The starting design was an antibody Fv modelled against a largely helical site on a DUF1878 domain-containing protein from Priestia koreensis.

Target sequence: MEPLEARVRRLEYYIELALDANGVHKKPFFEMVIQHELEKEEVAAIYKLCEEVYERYVQQKKEGLVNYMPLLTHFVGMLNIKLPPHQTIQALWEQGMYTDLMKELFMLSSQVRG

Starting design: VH: QVQLVQSGAEVKKPGSSVKVSCKASGGTSIFYIISWVRQAPGQGLEWMGSILLFNGATNYAQKFQGRVTITADESTSTAYMELSSLRSEDTAVYYCARGVSGRFDHWGQGTLVTVSS VL: DIQMTQSPSSVSASVGDRVTITCRASQGGLIYYNWYQQKPGKAPKLLIYAISKLQSGVPSRFSGSGSGTDFTLTISSLQPEDFATYYCQQYDFHLTFGQGTKVEIK

The two are predicted to dock like this:
Amino acid sequence: MEPLEARVRRLEYYIELALDANGVHKKPFFEMVIQHELEKEEVAAIYKLCEEVYERYVQQKKEGLVNYMPLLTHFVGMLNIKLPPHQTIQALWEQGMYTDLMKELFMLSSQVRG
Amino acid sequence: QVQLVQSGAEVKKPGSSVKVSCKASGGTSIFYIISWVRQAPGQGLEWMGSILLFNGATNYAQKFQGRVTITADESTSTAYMELSSLRSEDTAVYYCARGVSGRFDHWGQGTLVTVSS
Amino acid sequence: DIQMTQSPSSVSASVGDRVTITCRASQGGLIYYNWYQQKPGKAPKLLIYAISKLQSGVPSRFSGSGSGTDFTLTISSLQPEDFATYYCQQYDFHLTFGQGTKVEIK
């Protein structure tokens, strides 16, 4: 029976090989998940957050409401503390996840200084 | 460990403005919100607004829109709440709180603002 | 905005009693709910977050539960330091607190 630590080291090496082979740089949000050591449940919570904000975004658009600042403040206030908000928004956008929403949040997170 | 320290109590006349400060210390992240919550004597908690320290973005409660201005100095990790056109009904303790991962995990000690003629 | 209604407004109880406080949201959904304790002259203190998760350093006699629009804070065996006012909070795009429940010595 293989010791747990030896199995972990082997799997870490396989992951390194797999990332190299698949060009992980094209998946910037997954790269952040790995880099910041997020667990599966933490990632699932981020997806649930994105879904919640996206549903509110779609509803606001249907109603003609254009102030999206509450969406940004909610996203930041709910986001896992391990992740920097601006870079996370950019990574989700670049990976093609919730693209319309993430573009809006990126612009808002980039511009405001007060 | 995180600590929020607020400025001292103030006595104001109706029609004037008040500016309360909230300095965050003991943490390494600036990726959270600071919220302002007030409590009138004998009453419950009322959210006024929030600010993102890292870029100054704000979100205000509708009730206070137009009267409240929340600002931040990222370099000193200090948030400010300014409430204008004060009335006697604005007499309250004003708290700041740190919002992280969907909760207020740390609160300031509170600042009593008394509005009287 | 969502309204949060707590009941009861006050509870008169003895040390060792089980105390239950309820909170009802005006509309349901995927809404994040928290509970805070506040003692006179002090800032609120976080007890429970995400409906049922216990904040670090909070005694296990505190628990939270609920679904839909109905949420409950339970103190399984009331202690002298638990006499305080308790607030539920919905953490949404605009934040809302319940009106509070005062737990008093009987």

All structures and binding outcomes described here were computed rather than measured. Residues are numbered sequentially along each chain; those marked heavy or light belong to the antibody, and the rest to the target.

At the centre of the interface, heavy Ser101 and heavy Gly102 formed backbone hydrogen bonds with Gly77. Around them, heavy Ile33 touched Gly77, heavy Leu52 covered Leu72, Thr73 and Val76, and light Tyr32 and light Tyr91 lay against Met78. Light Phe93 rested on Val53, Arg56, Leu71 and His74, while light Asp92 sat near Glu52.

## Trial 1

Heavy F31W/F54Y/S101V ranked far lower than the starting design. Originally, heavy Phe31 had lain against Pro84 and Pro85, heavy Phe54 had touched Ser109, and heavy Ser101 had bonded to Gly77. The variant could not be placed reliably on the target, and no single mutation could be blamed.

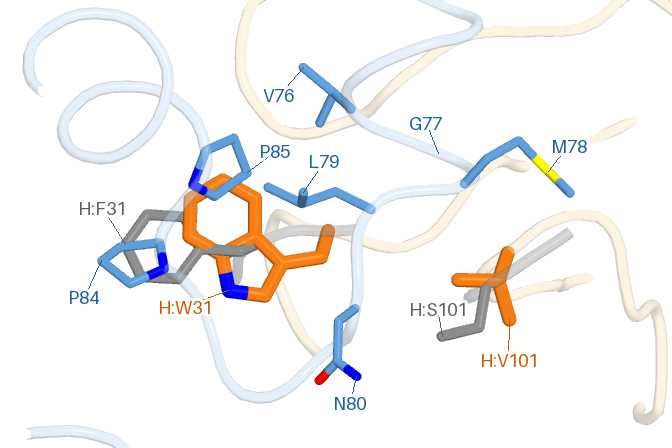
Heavy S101V and F31W near Gly77, Pro84 and Pro85, with old side chains in gray, new ones in orange and target residues in blue. These views use one predicted model apiece and draw its polar contacts as dashes; the text goes by what most predictions agree on, which may be fewer bonds.

## Trial 2

With heavy A57S and light D92T, predicted binding was greatly reduced. The first mutation added a hydroxyl where heavy Ala57 had met the hydrophobic Met69, and the second removed a negative charge beside Glu52. No dependable pose emerged to explain the loss, and the starting design remained the running best.

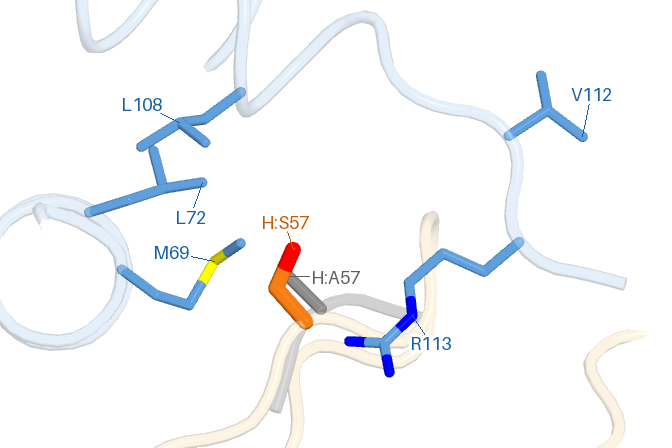
Heavy A57S beside Met69, Leu72 and Leu108.

## Trial 3

Heavy F31W with light D92K increased predicted affinity and became the running best. In CDR-H1, the larger ring of heavy Trp31 covered Pro85 and His86 instead of Pro84 and Pro85. In CDR-L3, light Lys92 lay against Glu52, where aspartate had brought like charges together. Relief of that repulsion plausibly helped, although the two contributions were not separated.

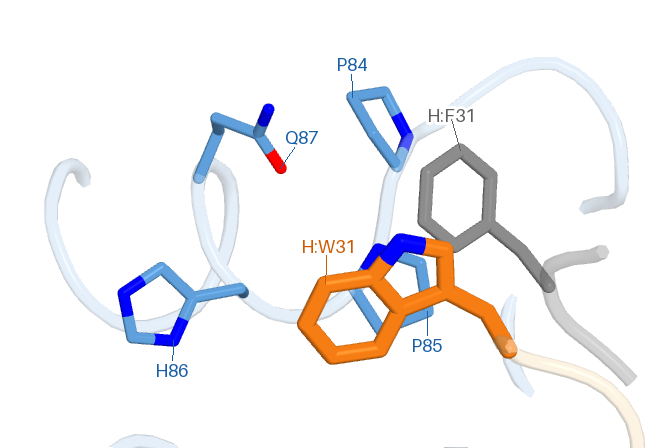
Heavy F31W beside Pro84, Pro85 and His86.

## Trial 4

Heavy V100W with light Y91L was inferior to the running best by the score. Heavy Trp100 touched Ile81 just as valine had, finding no new partner for its bulk. Light Leu91 kept Met78 but gave up His74. Elsewhere, light Ile31 reached Lys48, while heavy Ser101 lost its hydrogen bond to the Leu79 backbone, suggesting some disturbance of CDR-H3.

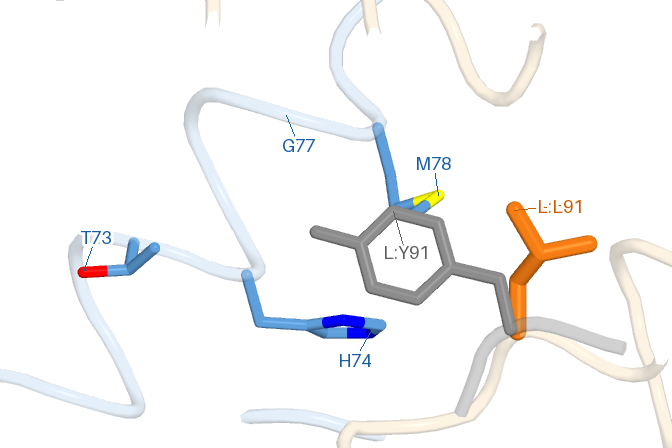
Light Y91L near His74, Gly77 and Met78.

## Trial 5

Heavy I33R/N59Y with light F93A was predicted to impair binding severely. Heavy Ile33 had contacted Gly77, heavy Asn59 had contacted Pro70, and light Phe93 had spanned Glu52, Val53, Arg56, Leu71 and His74. Removing that ring or crowding Gly77 with a long, charged side chain could each be costly, but the variant's placement was too uncertain to tell.

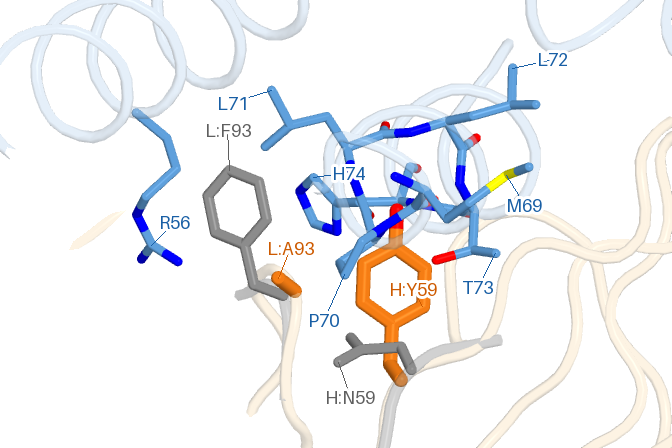
Light F93A and heavy N59Y, laid onto the earlier design's pose, near Arg56, Pro70 and His74.

## Trial 6

Predicted binding was essentially unchanged by heavy I33F with light L30S/Y91F, and the running best was retained. Heavy Phe33 reached Thr73 as well as Gly77, light Phe91 exchanged His74 for Gly77 while keeping Met78, and heavy Trp31 picked up Pro84. Light Ser30 lost the contact that leucine had made with Lys48. These gains and losses may have cancelled.

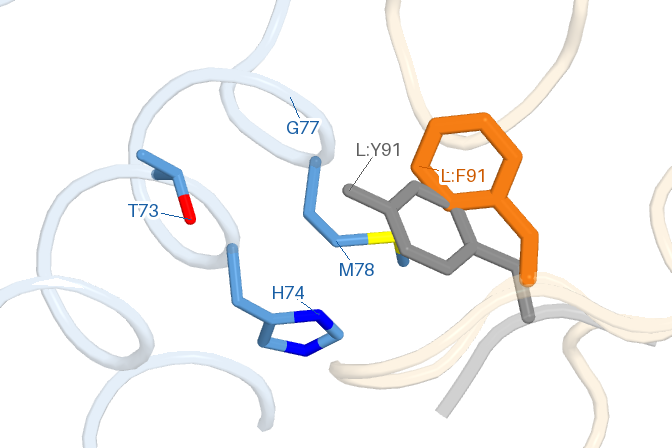
Light Y91F beside His74, Gly77 and Met78.

## Trial 7

Heavy T58G/S101I/G102W sharply decreased predicted affinity. Heavy Thr58 had only grazed the target, but both CDR-H3 residues had bonded to Gly77, and heavy Ser101 also to the backbone of Leu79 and Ile81. Bulky side chains at both positions may have prevented this close approach, though no reliable complex was available to confirm it.

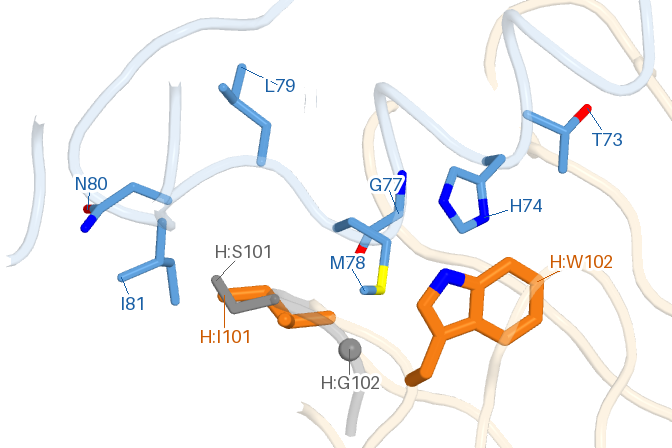
Heavy S101I and G102W near Gly77, Met78, Leu79 and Ile81.

## Trial 8

On its own, heavy F54I ranked lower than the running best. At this CDR-H2 position, phenylalanine had only brushed Ser109, whereas isoleucine settled against Val112. That hydrophobic pairing looked reasonable, so the contacts did not explain the decline.

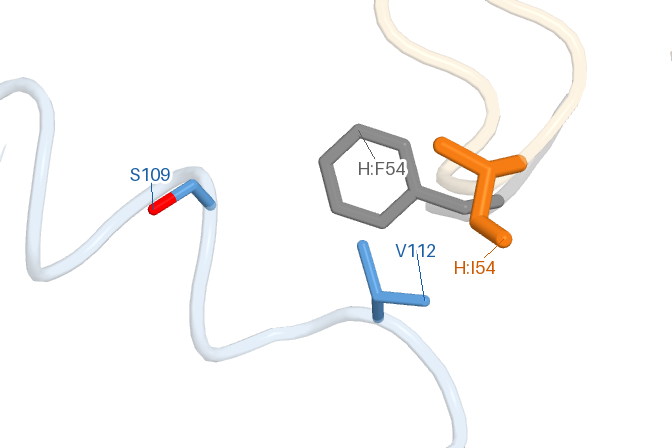
Heavy F54I with Ser109 and Val112.

## Trial 9

Heavy L52N with light Y32L/Y91R was far inferior by the score. Heavy Leu52 had covered Leu72 and Val76, and both light-chain tyrosines had lain against Met78. The variant had no well-defined pose, but polar asparagine and charged arginine were probably poor partners for these nonpolar side chains.

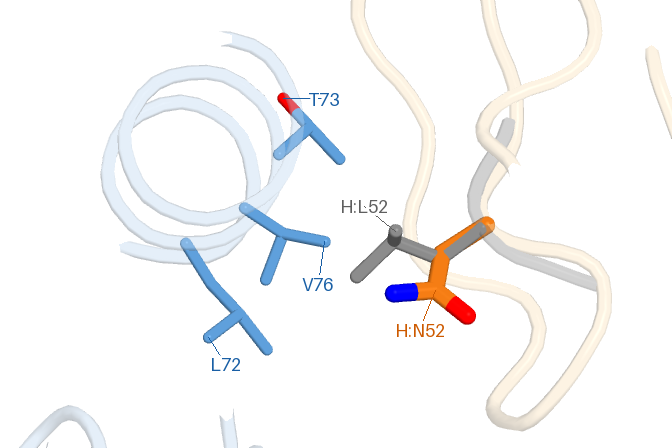
Heavy L52N, superimposed on the earlier design's pose, near Leu72, Thr73 and Val76.

## Trial 10

The single mutation heavy G102D greatly reduced predicted binding. Glycine had bonded backbone to backbone with Gly77, and with aspartate the antibody could no longer be positioned with confidence. A likely reason is the cost of removing water from a carboxylate so close to the target backbone and Met78.

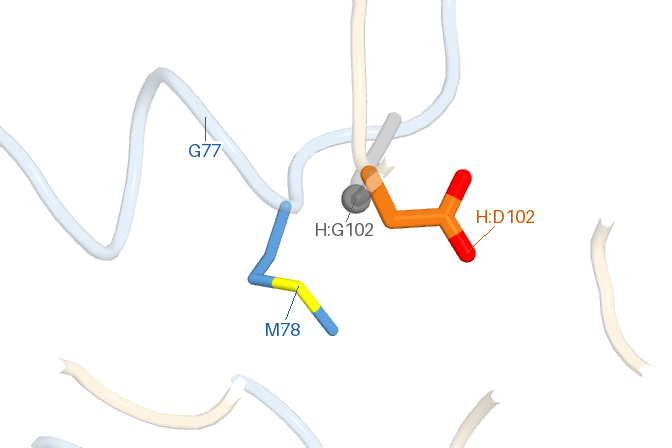
Heavy G102D beside Gly77 and Met78.

## Trial 11

Light Y32G was predicted to improve binding and was carried forward. The tyrosine had rested on Met78, which glycine scarcely reached, but neighbouring light Ile31 now lay against Lys48 and Leu49. Removing the ring may have let CDR-L1 settle closer to the target, trading a direct contact for more useful ones next door.

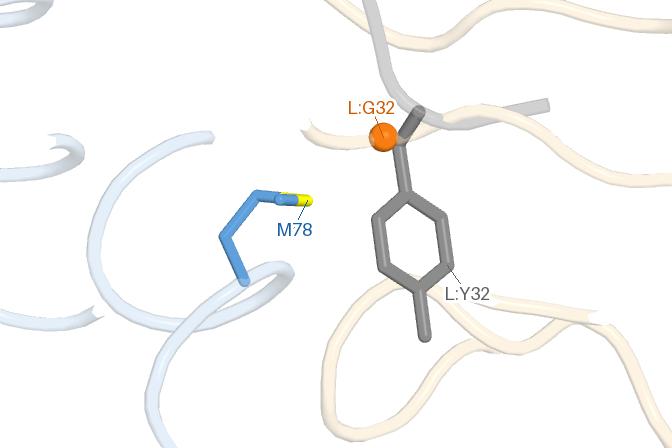
Light Y32G beside Met78.

## Trial 12

Under heavy L52T with light Y91N/F93S, predicted affinity decreased steeply. Small polar residues replaced heavy Leu52 on Leu72, Thr73 and Val76, light Tyr91 on His74, Gly77 and Met78, and light Phe93 on the patch around Leu71. No trustworthy pose resulted, plausibly because so much hydrophobic surface disappeared at once.

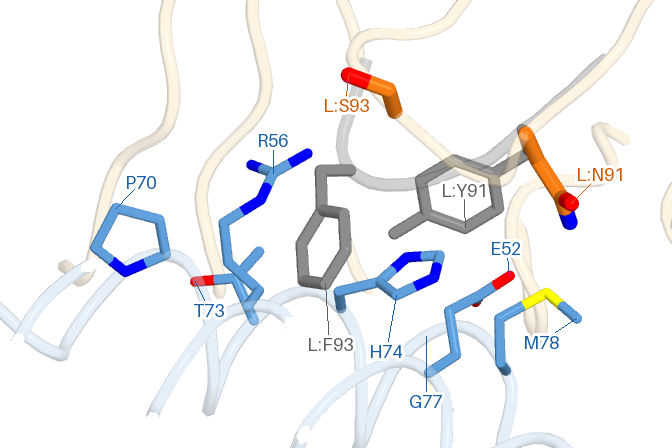
Light F93S and Y91N, laid onto the earlier design's pose, near Arg56, His74 and Met78.

## Trial 13

Heavy I33V/F54I/G99F was superior by the score and became the running best. Heavy Phe99 covered Gly77 and Met78, where glycine had made no lasting contact, and heavy Val33 touched Val76 as well as Gly77. Heavy Ile54 exchanged Ser109 for Val112 and formed a backbone hydrogen bond with Arg113.

The surroundings also shifted. Heavy Trp31 reached Ser109, and backbone hydrogen bonds linked heavy Ala57 to Thr73 and light Lys92 to His74, while light Tyr91 lost His74 and light Phe93 lost Glu52 and Val53. Since heavy F54I alone had ranked lower, it either depended on the new background or was outweighed by its companions.

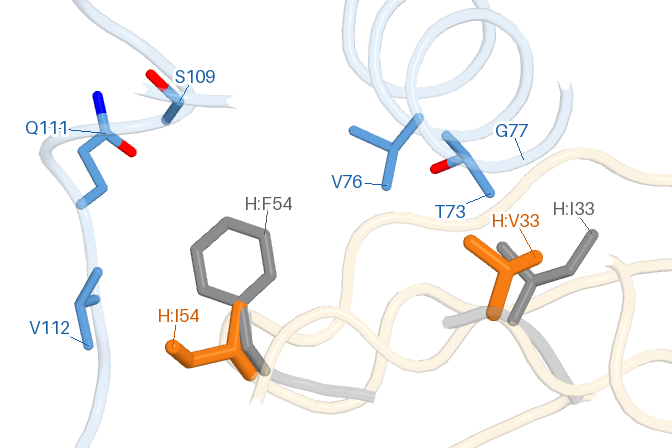
Heavy F54I and I33V near Val76, Gly77, Ser109 and Val112.

## Trial 14

Heavy L52G/N55D/G102A ranked far below the running best. Heavy Gly52 abandoned Leu72 and Val76 and only skimmed Thr73. Heavy Asp55, lacking asparagine's side-chain donor, lost the hydrogen bond to the Leu108 backbone and lay against Met69. Heavy Ile54 lost its bond to Arg113, and heavy Asn59 left Pro70 and Thr73. Heavy Ala102 kept the Gly77 bond and added Met78, so the damage appeared to centre on CDR-H2.

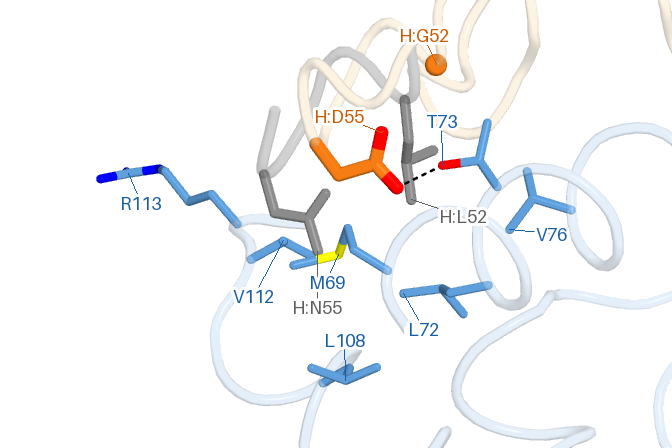
Heavy N55D and L52G near Met69, Leu72, Val76 and Leu108.

## Trial 15

Light Y91L, this time alone, improved predicted binding and was kept. Leucine preserved the contact with Met78, a good match for an aliphatic side chain, and gained a backbone hydrogen bond to His74. The decline in trial 4 may therefore have reflected heavy V100W or the earlier background, which still carried light Tyr32 and heavy Gly99.

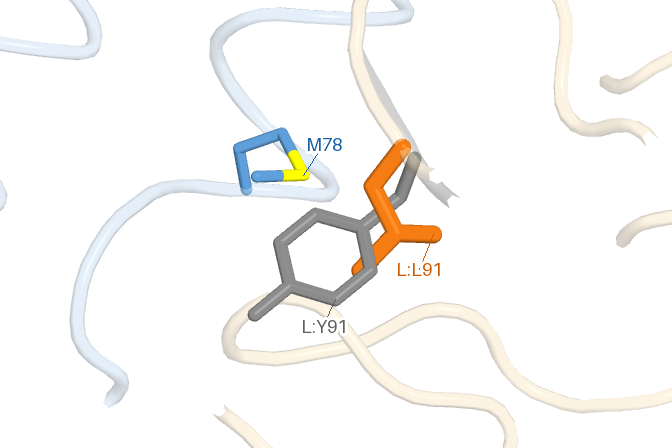
Light Y91L beside Met78.

## Trial 16

Heavy S101W left predicted affinity about the same and was not adopted. Tryptophan retained the backbone bond with Gly77 but replaced serine's hydrogen bonds to Leu79 and Ile81 with packing against Asn80 and Ile81. The added surface apparently compensated for the missing hydroxyl.

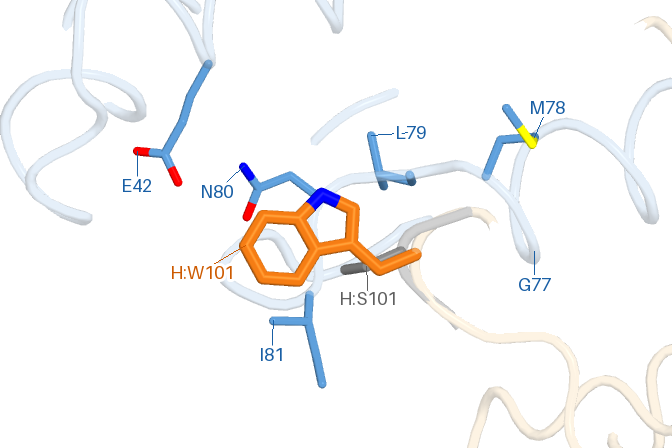
Heavy S101W near Gly77, Leu79, Asn80 and Ile81.

## Trial 17

Heavy V100E/G102N ranked about level with the running best, which stayed in place. Heavy Glu100 still touched Ile81, and heavy Asn102 kept the Gly77 bond while reaching Met78. Heavy Ser101 gained packing against Ile81 but lost its bond to Leu79. The tolerance of asparagine suggested that charge, more than size, had counted against heavy G102D, although the backgrounds differed.

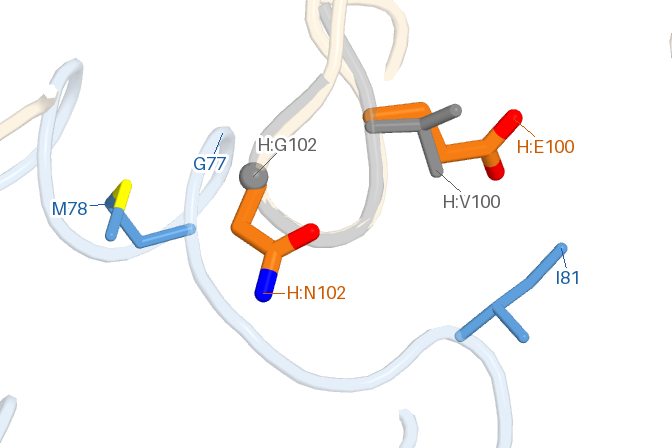
Heavy G102N and V100E with Gly77, Met78 and Ile81.

## The final design and the target's preferences

The best design overall came from trial 15 and ranked far higher than the start. It carried heavy F31W/I33V/F54I/G99F and light Y32G/Y91L/D92K, and its interface was predicted with confidence.

Final design: VH: QVQLVQSGAEVKKPGSSVKVSCKASGGTSIWYVISWVRQAPGQGLEWMGSILLINGATNYAQKFQGRVTITADESTSTAYMELSSLRSEDTAVYYCARFVSGRFDHWGQGTLVTVSS VL: DIQMTQSPSSVSASVGDRVTITCRASQGGLIGYNWYQQKPGKAPKLLIYAISKLQSGVPSRFSGSGSGTDFTLTISSLQPEDFATYYCQQLKFHLTFGQGTKVEIK

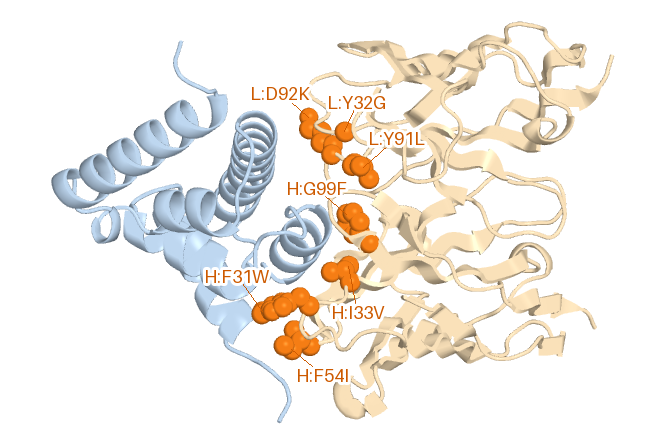
The final complex, with the target in pale blue, the antibody in pale orange and side chains that differ from the start as orange spheres.

The predictions favored a binder that paired its backbone with Gly77 through heavy positions 101 and 102 and surrounded this anchor with hydrophobic side chains. Heavy Val33, heavy Phe99 and light Leu91 covered the stretch from Val76 to Met78. Heavy Leu52 on Leu72 and Val76, and aromatic light Phe93 on Arg56, Pro70, Leu71 and His74, extended that core. Every variant replacing either fared far worse, though always alongside other mutations.

Toward the edges, the favored design placed a large aromatic at heavy 31 against Pro85 and His86, a hydrogen-bond donor at heavy 55 for Leu108, and lysines at light 92 and light 53 facing Glu52 and Glu41, the latter in a salt bridge. Glycine was preferred to tyrosine at light 32, with light Ile31 covering Lys48, Leu49 and Met78.

Added bulk at heavy 100 to 102 brought no predicted gain in the variants tried. Above all, the predictions favored avoiding negative charge at heavy 102 and keeping heavy 52, light 91 and light 93 hydrophobic, rather than making them very small, polar or charged.